A tryptophan on a short helix was the landmark of this binding site, with phenylalanines and other nonpolar residues nearby and an arginine and a lysine at the margins. The target was N(4)-acetylcytidine amidohydrolase from Gammaproteobacteria, and the binder was a 75-residue minibinder that met it with two helices. All complexes were computer models, so every outcome is a prediction and none is a measurement.

Target sequence: MYSCITFFQRLERSILSGNKTATIRDKSDSHYLVGQMLDACTHEDNRKMCQIEILSIEYVTFSELNRAHANAEGLPFLFMLKWIVRKIYPTSNDLFFISFRVVTIDIL

Starting binder sequence: SEERERRRARIIQLERQLEAEMKDLDKEYKAFKRRNGDGSSEERKELLKRLLDRMFDIAEELMRYDAAAAAEFEQ

Predicted complex (target, then binder):
Amino acid sequence: MYSCITFFQRLERSILSGNKTATIRDKSDSHYLVGQMLDACTHEDNRKMCQIEILSIEYVTFSELNRAHANAEGLPFLFMLKWIVRKIYPTSNDLFFISFRVVTIDIL
Amino acid sequence: SEERERRRARIIQLERQLEAEMKDLDKEYKAFKRRNGDGSSEERKELLKRLLDRMFDIAEELMRYDAAAAAEFEQ
């Protein structure tokens, strides 16, 4: 099974530093398994940034999003998280809070 | 102290600036949808990426102030 999850390149430093430890996805991009090892790749050019391990997948509704979710996403404010989620997933209320850790760092 | 008060004032200023920027970004996104309707998924993602970059520039500055404030209080 191909195992790649994409992020905007701007988020690379936050992921590698451990400031961003989770990502929120809707049903269309939530078919991962706890313990799964994935390549984390940049959206812009599919460059591998690192490998991550999925630690948990939790169902949440949009209205249940809170400050802890925003902090895990590496965002300073809840309103930023809600704005971003609504722009990416404009009609999805059923979301998945996917927690992960960095396993390898590709320095080359 | 005066230094802590200056940092707090700057944080409040940046929060207001971020909120204003997000309102402007909403206008830009809505204008794009009106003009392009069902534009390709890739066009939509590229626009969203550019809008997020502007928002994250301000957010990263805020996070630097928060980290500095936290480090100061832990002394």

The binder's first helix lay along target Phe77, Phe79 and that tryptophan, Trp83. Its second helix covered target Phe8, Met80 and Ile84, and offered Asp53, Asp57 and Glu60 to target Arg10. Each mutant was made from the running best and compared with it, and all mutations were in the binder.

The mutant E15Q+M22F+E60A was predicted to diminish binding. Binder Glu15 had rested on target Phe77, Met22 on target Phe79, Met80 and Trp83, and Glu60 had paired with target Arg10. A rigid ring may have fitted poorly where flexible methionine had been, but the mutant could not be placed reliably, so the cause remained open.

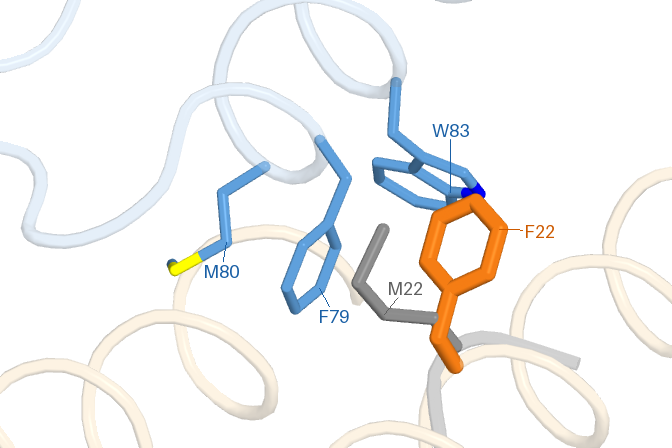
M22F, overlaid on the earlier pose beside target Phe79, Met80 and Trp83, with the old side chain gray, the new one orange and target residues blue. Dashes in these pictures mark polar contacts in a single prediction; the description keeps to bonds found in a majority of the models.

Y29F+K45Y+M63K left the modelled interaction about as strong as before. Binder Phe29 kept the contact with target Lys87, while Tyr45 lay against target Phe8 and hydrogen-bonded to His43. Binder Lys63 exchanged a contact with target Pro76 for a hydrogen bond to Asn19, and binder Asp26 lost its hold on target Trp83. Gains and losses may have cancelled, and the starting design was kept.

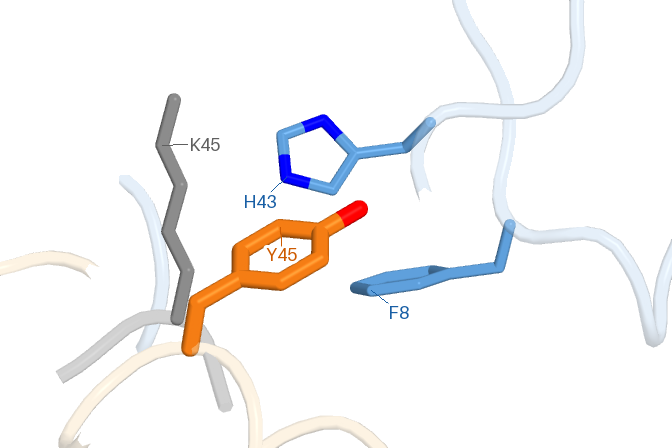
K45Y with target Phe8 and His43.

With F56M+A59W+E60D, the modelled interaction got weaker. Binder Phe56 had touched target Arg10, Leu11 and Leu75, and Ala59 had sat against target Met80. Tryptophan may have been too large for the alanine's place, though with three mutations and no dependable model this was only an inference.

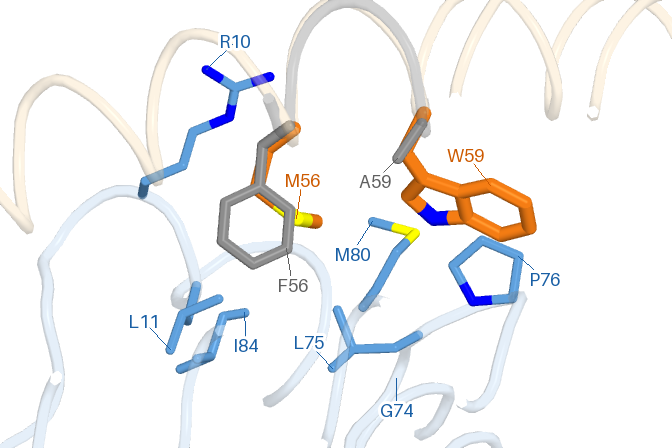
F56M and A59W among target Arg10, Leu11, Leu75, Pro76 and Met80.

The single mutation E19K was predicted to boost binding, and the mutant became the running best. Binder residue 19 leaned on target Phe79 both before and after, so the contacts did not explain the gain. Lysine's long hydrocarbon stem and positive tip can suit an aromatic ring better than a carboxylate does, which was one possible reason.

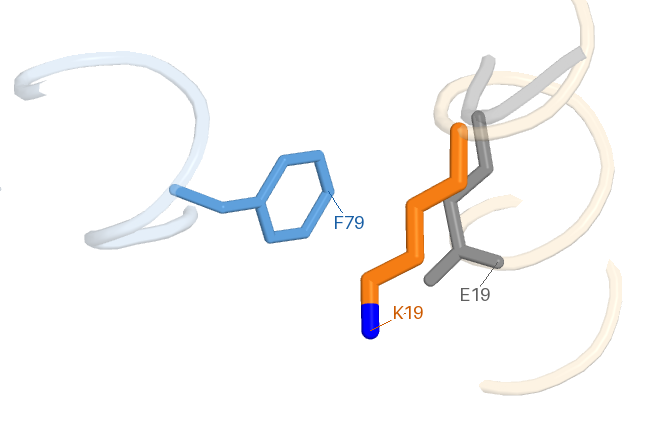
E19K beside target Phe79.

M22V+D24E+F56L made little difference to predicted binding and was set aside. The shorter binder Val22 kept target Trp83 but no longer reached Phe79. Binder Leu56 touched target Arg10 and formed a backbone hydrogen bond with it, while giving up Leu11, Leu75 and Ile84. Residue 24 stayed off the interface. Smaller nonpolar side chains thus seemed tolerable at binder positions 22 and 56.

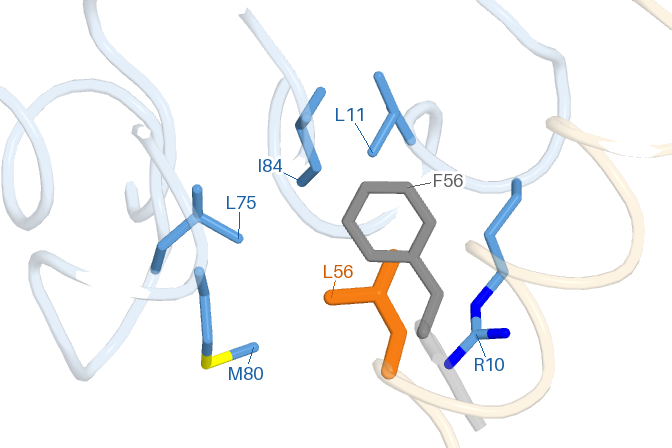
F56L with target Arg10, Leu11, Leu75 and Ile84.

M22V+L48Q+M55W was predicted to destabilize the complex severely, and no trustworthy arrangement emerged. Binder Met55 had nestled among target Met80, Trp83 and Ile84, and Leu48 had lain along target Lys87. Since Val22 had just been tolerated, the likelier causes were a bulky ring in the middle of the interface, a polar amide in place of leucine, or both.

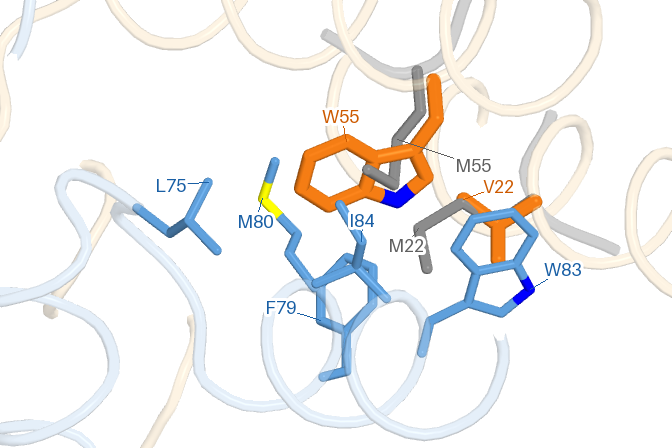
M55W and M22V near target Phe79, Met80, Trp83 and Ile84.

For K45M+F73L, the modelled interaction got stronger, and both mutations were carried forward. Binder Lys45 had made no lasting contact, whereas Met45 settled against target Phe8, a natural partner for a nonpolar side chain. Binder Arg44 also gained hydrogen bonds to the backbone of target Lys87 and Ile88, and Phe56 gained a backbone hydrogen bond with target Arg10. Residue 73 stayed clear of the target, although an indirect contribution could not be excluded.

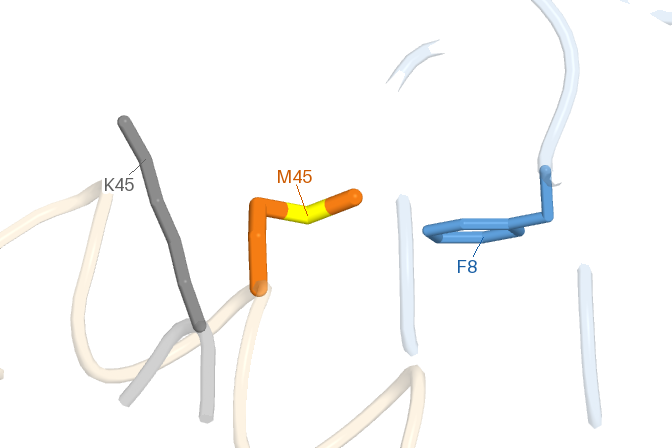
K45M beside target Phe8.

L52W+D53E+D57E was predicted to diminish binding sharply. Binder Trp52 reached target Leu11 and Leu75 in addition to Phe8 and Ile84, but binder Met55 lost its contact with Ile84. Binder Glu57 kept the salt bridge to target Arg10. Glu53, however, lost both its salt bridge and its backbone hydrogen bond there, and came close to the like charge of target Glu44. The extra methylene may have misplaced this carboxylate, and the tryptophan may have crowded its neighbours.

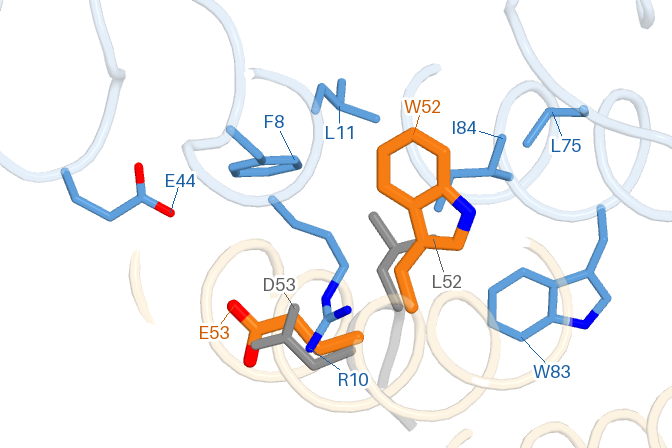
L52W and D53E among target Phe8, Arg10, Leu11, Glu44, Leu75 and Ile84.

The combination L14V+L25I+K49R was predicted to stabilize the complex and became the running best. Binder Val14 just grazed target Phe77, and Ile25 stayed on target Trp83. Binder Arg49 still lay against target Phe8 and Glu44, but without the lysine's salt bridge, and Met55 slipped off target Ile84. These contacts offered no clear reason for the improvement.

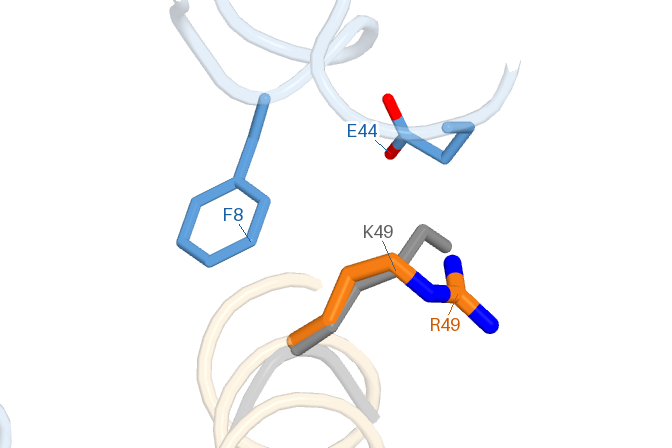
K49R with target Phe8 and Glu44.

K19T+M45V+D53Q made the modelled interaction much weaker, with no reliable placement of the binder. Threonine and valine shortened the side chains that had reached target Phe79 and Phe8, respectively. Glutamine removed the charge with which binder Asp53 had engaged target Arg10. Any of these could have mattered, and their effects could not be separated.

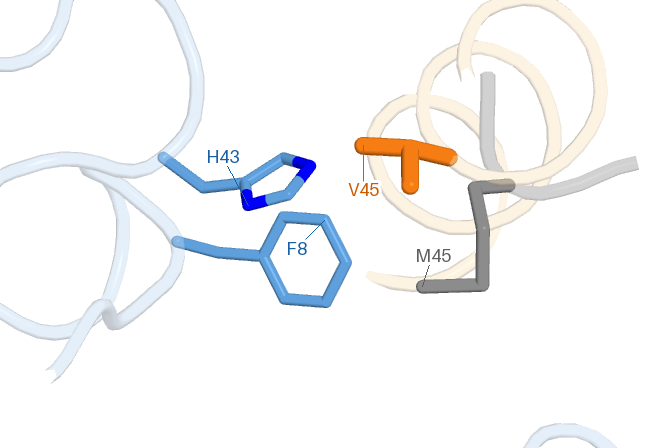
M45V near target Phe8 and His43.

Predicted binding was essentially unchanged by I11V+M22V, which was not retained. Binder Val11 still touched target Phe77, and Val22 again kept target Trp83 while losing Phe79. The methionine's longer reach appeared to be dispensable.

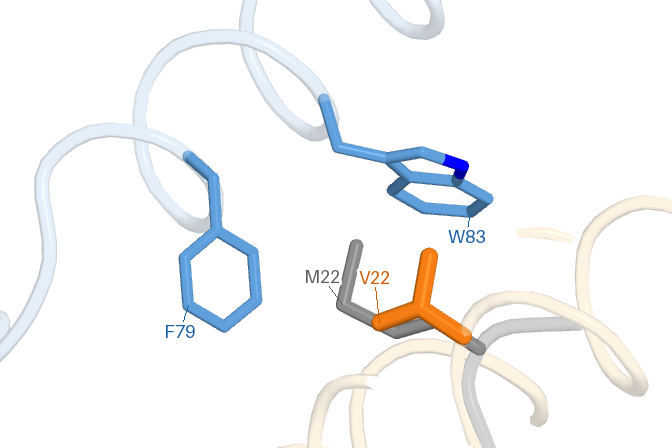
M22V with target Phe79 and Trp83.

F56E+A59Y was predicted to destabilize the complex greatly and gave no credible model. Binder Phe56 had lain against target Arg10, Leu11, Met80 and Ile84, so a glutamate there would have brought charge into largely nonpolar surroundings, despite the nearby arginine. Tyrosine at binder position 59, like tryptophan earlier, may have been too bulky beside target Met80.

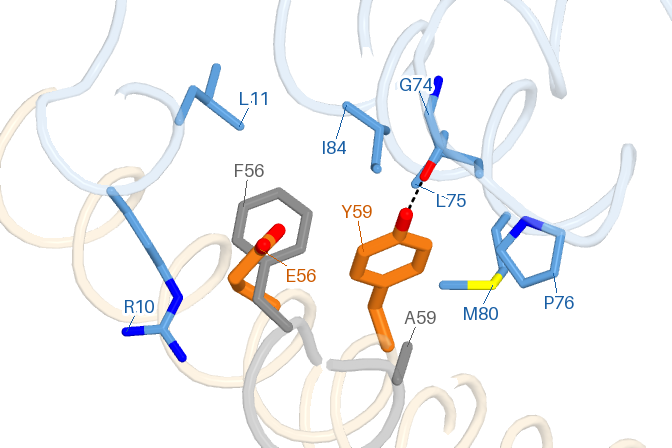
F56E and A59Y among target Arg10, Leu11, Pro76, Met80 and Ile84.

With K19F+M22V+R49Y, the modelled interaction weakened greatly. Binder Phe19 and Val22 both touched target Phe79, but Val22 left Trp83. Binder Tyr49 kept target Phe8 and lost Glu44. Although binder Phe56 gained target Leu75, Ile11 and Glu15 came away from target Phe77, and Glu15 from Phe79 too. The new rings may have shifted the first helix, and each also removed a positive charge.

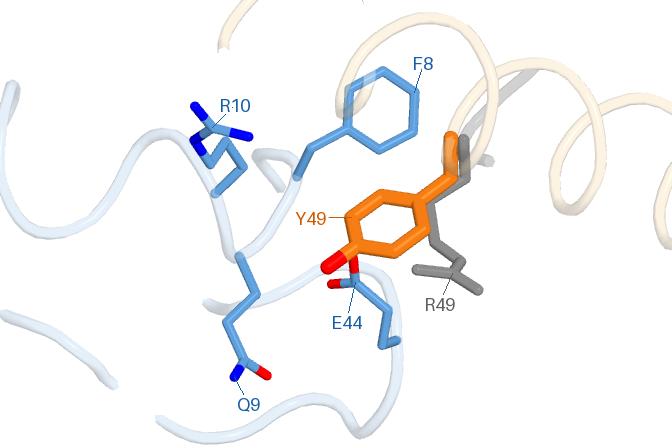
R49Y near target Phe8, Arg10 and Glu44.

E43K+L52I+A59L was predicted to boost binding, and all three mutations were kept. Binder Leu59 reached target Pro76 as well as Met80, suggesting room for a medium aliphatic side chain. Binder Ile52 held target Phe8 and Ile84 but released Trp83, which binder Leu48 now touched, and Met55 regained Ile84. Lys43 made no steady contact. The gain came despite the loss of hydrogen bonds from binder Arg44 to target Ile88 and from binder Phe56 to target Arg10, and could not be assigned to any one mutation.

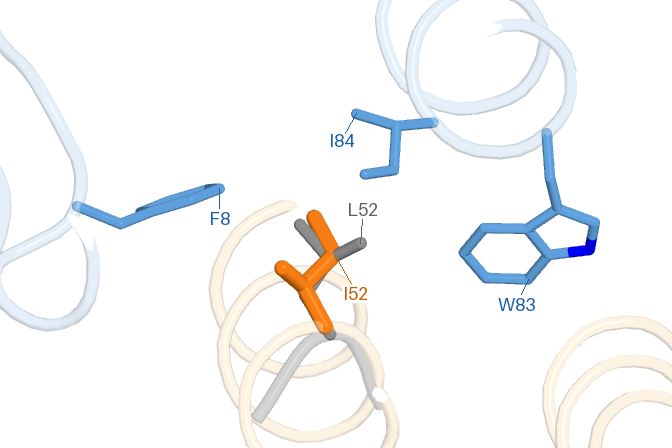
L52I with target Phe8, Trp83 and Ile84.

E15K+L51R+F56P was predicted to diminish binding drastically, and the binder's position became uncertain. Binder Glu15 had lain across target Phe77 and Phe79, and Leu51 against target Trp83, where arginine would have introduced a charge. Proline lacks the backbone NH that a helix needs, so Pro56 may have distorted the second helix as well as removing the ring that met target Leu11 and Leu75.

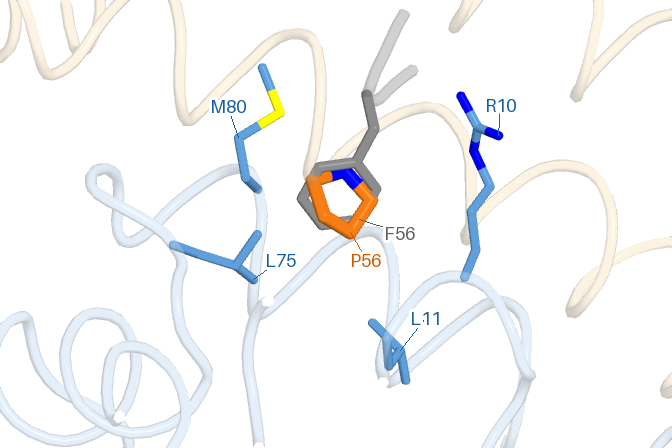
F56P near target Arg10, Leu11, Leu75 and Met80.

The mutant V14I+R44K+F56I had no clear effect on predicted binding, and the running best stood. Binder Ile14 stayed on target Phe77, and Lys44 preserved the hydrogen bond to the backbone of target Lys87. Binder Ile56 touched only target Arg10. As with leucine, the result suggested that this position did not require an aromatic ring.

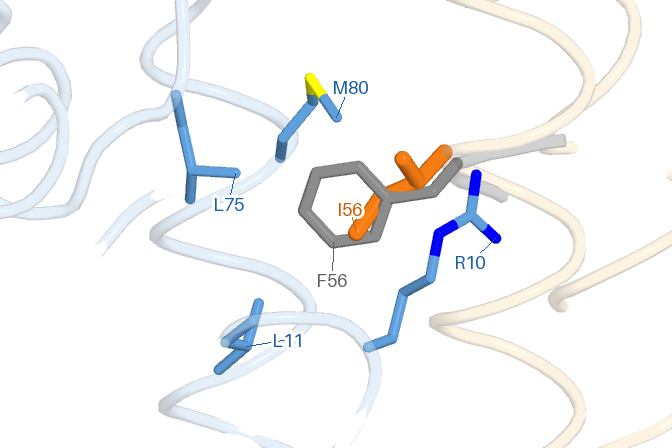
F56I with target Arg10, Leu11 and Leu75.

For E15V+K19S+L48M, the modelled interaction got far weaker, and no convincing complex was obtained. Valine and serine shortened two binder side chains that had covered target Phe77 and Phe79. Methionine replaced the branched leucine that had spanned target Trp83, Lys87 and Ile88. Reduced cover of the phenylalanines was a plausible cause, but was not tested separately.

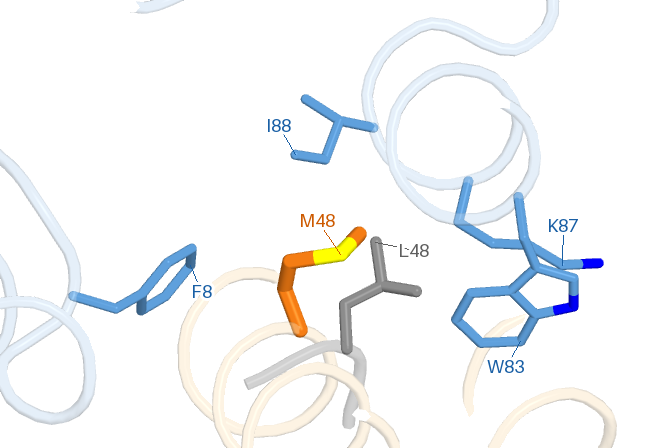
L48M among target Phe8, Trp83, Lys87 and Ile88.

E60K alone left the predicted stability of the complex about the same and was not adopted. Binder Glu60 had formed a salt bridge with target Arg10, whereas Lys60 made no persistent contact. That bridge was evidently dispensable, perhaps because binder Asp53 and Asp57 already served the same arginine.

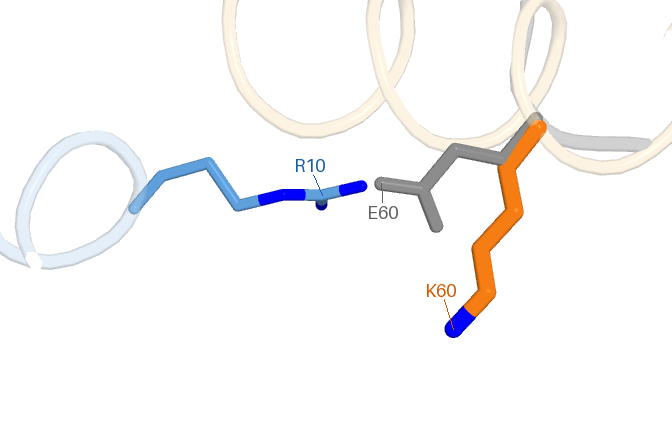
E60K near target Arg10.

The best design overall was therefore the one completed by E43K+L52I+A59L, which also carried E19K, K45M+F73L and L14V+L25I+K49R. Its interface was modelled with confidence, and it was predicted to bind far more strongly than the starting design.

Final binder sequence: SEERERRRARIIQVERQLKAEMKDIDKEYKAFKRRNGDGSSEKRMELLRRLIDRMFDILEELMRYDAAAAAELEQ

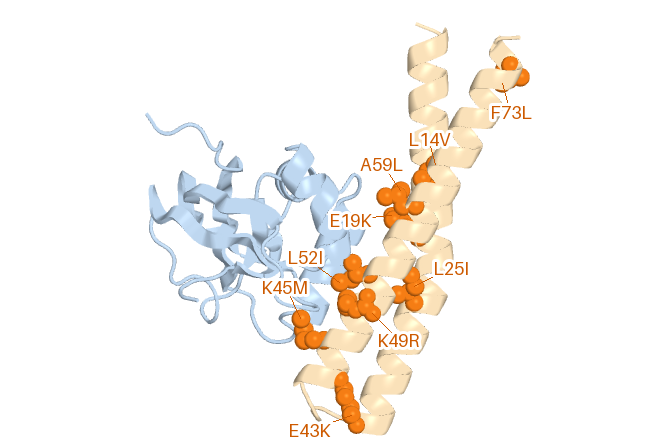
The final complex, with the target pale blue, the binder pale orange and side chains that differ from the start as orange spheres.

Taken together, the predictions favored a binder that covered target Met80, Trp83 and Ile84 with medium-sized nonpolar side chains, supplied by Leu18, Met22, Ile25, Leu48, Leu51, Ile52, Met55 and Leu59. Binder Met45 and Arg49 covered target Phe8, and the long stems of Glu15 and Lys19 lay over target Phe77 and Phe79. Only Lys19 was shown by a single mutation to improve predicted binding. Binder position 56 accepted phenylalanine, leucine or isoleucine, and position 22 accepted methionine or valine.

At the margins, the better models kept binder Asp53 and Asp57 beside target Arg10, and Asp26 and Arg44 beside target Lys87, while Glu60 was optional. The predictions argued against large aromatic rings at binder positions 52, 55 and 59, charge or proline at 56, short side chains at 15 and 19, and replacement of Asp53. Because each of these was tried alongside other mutations, they were cautions and not individually established rules.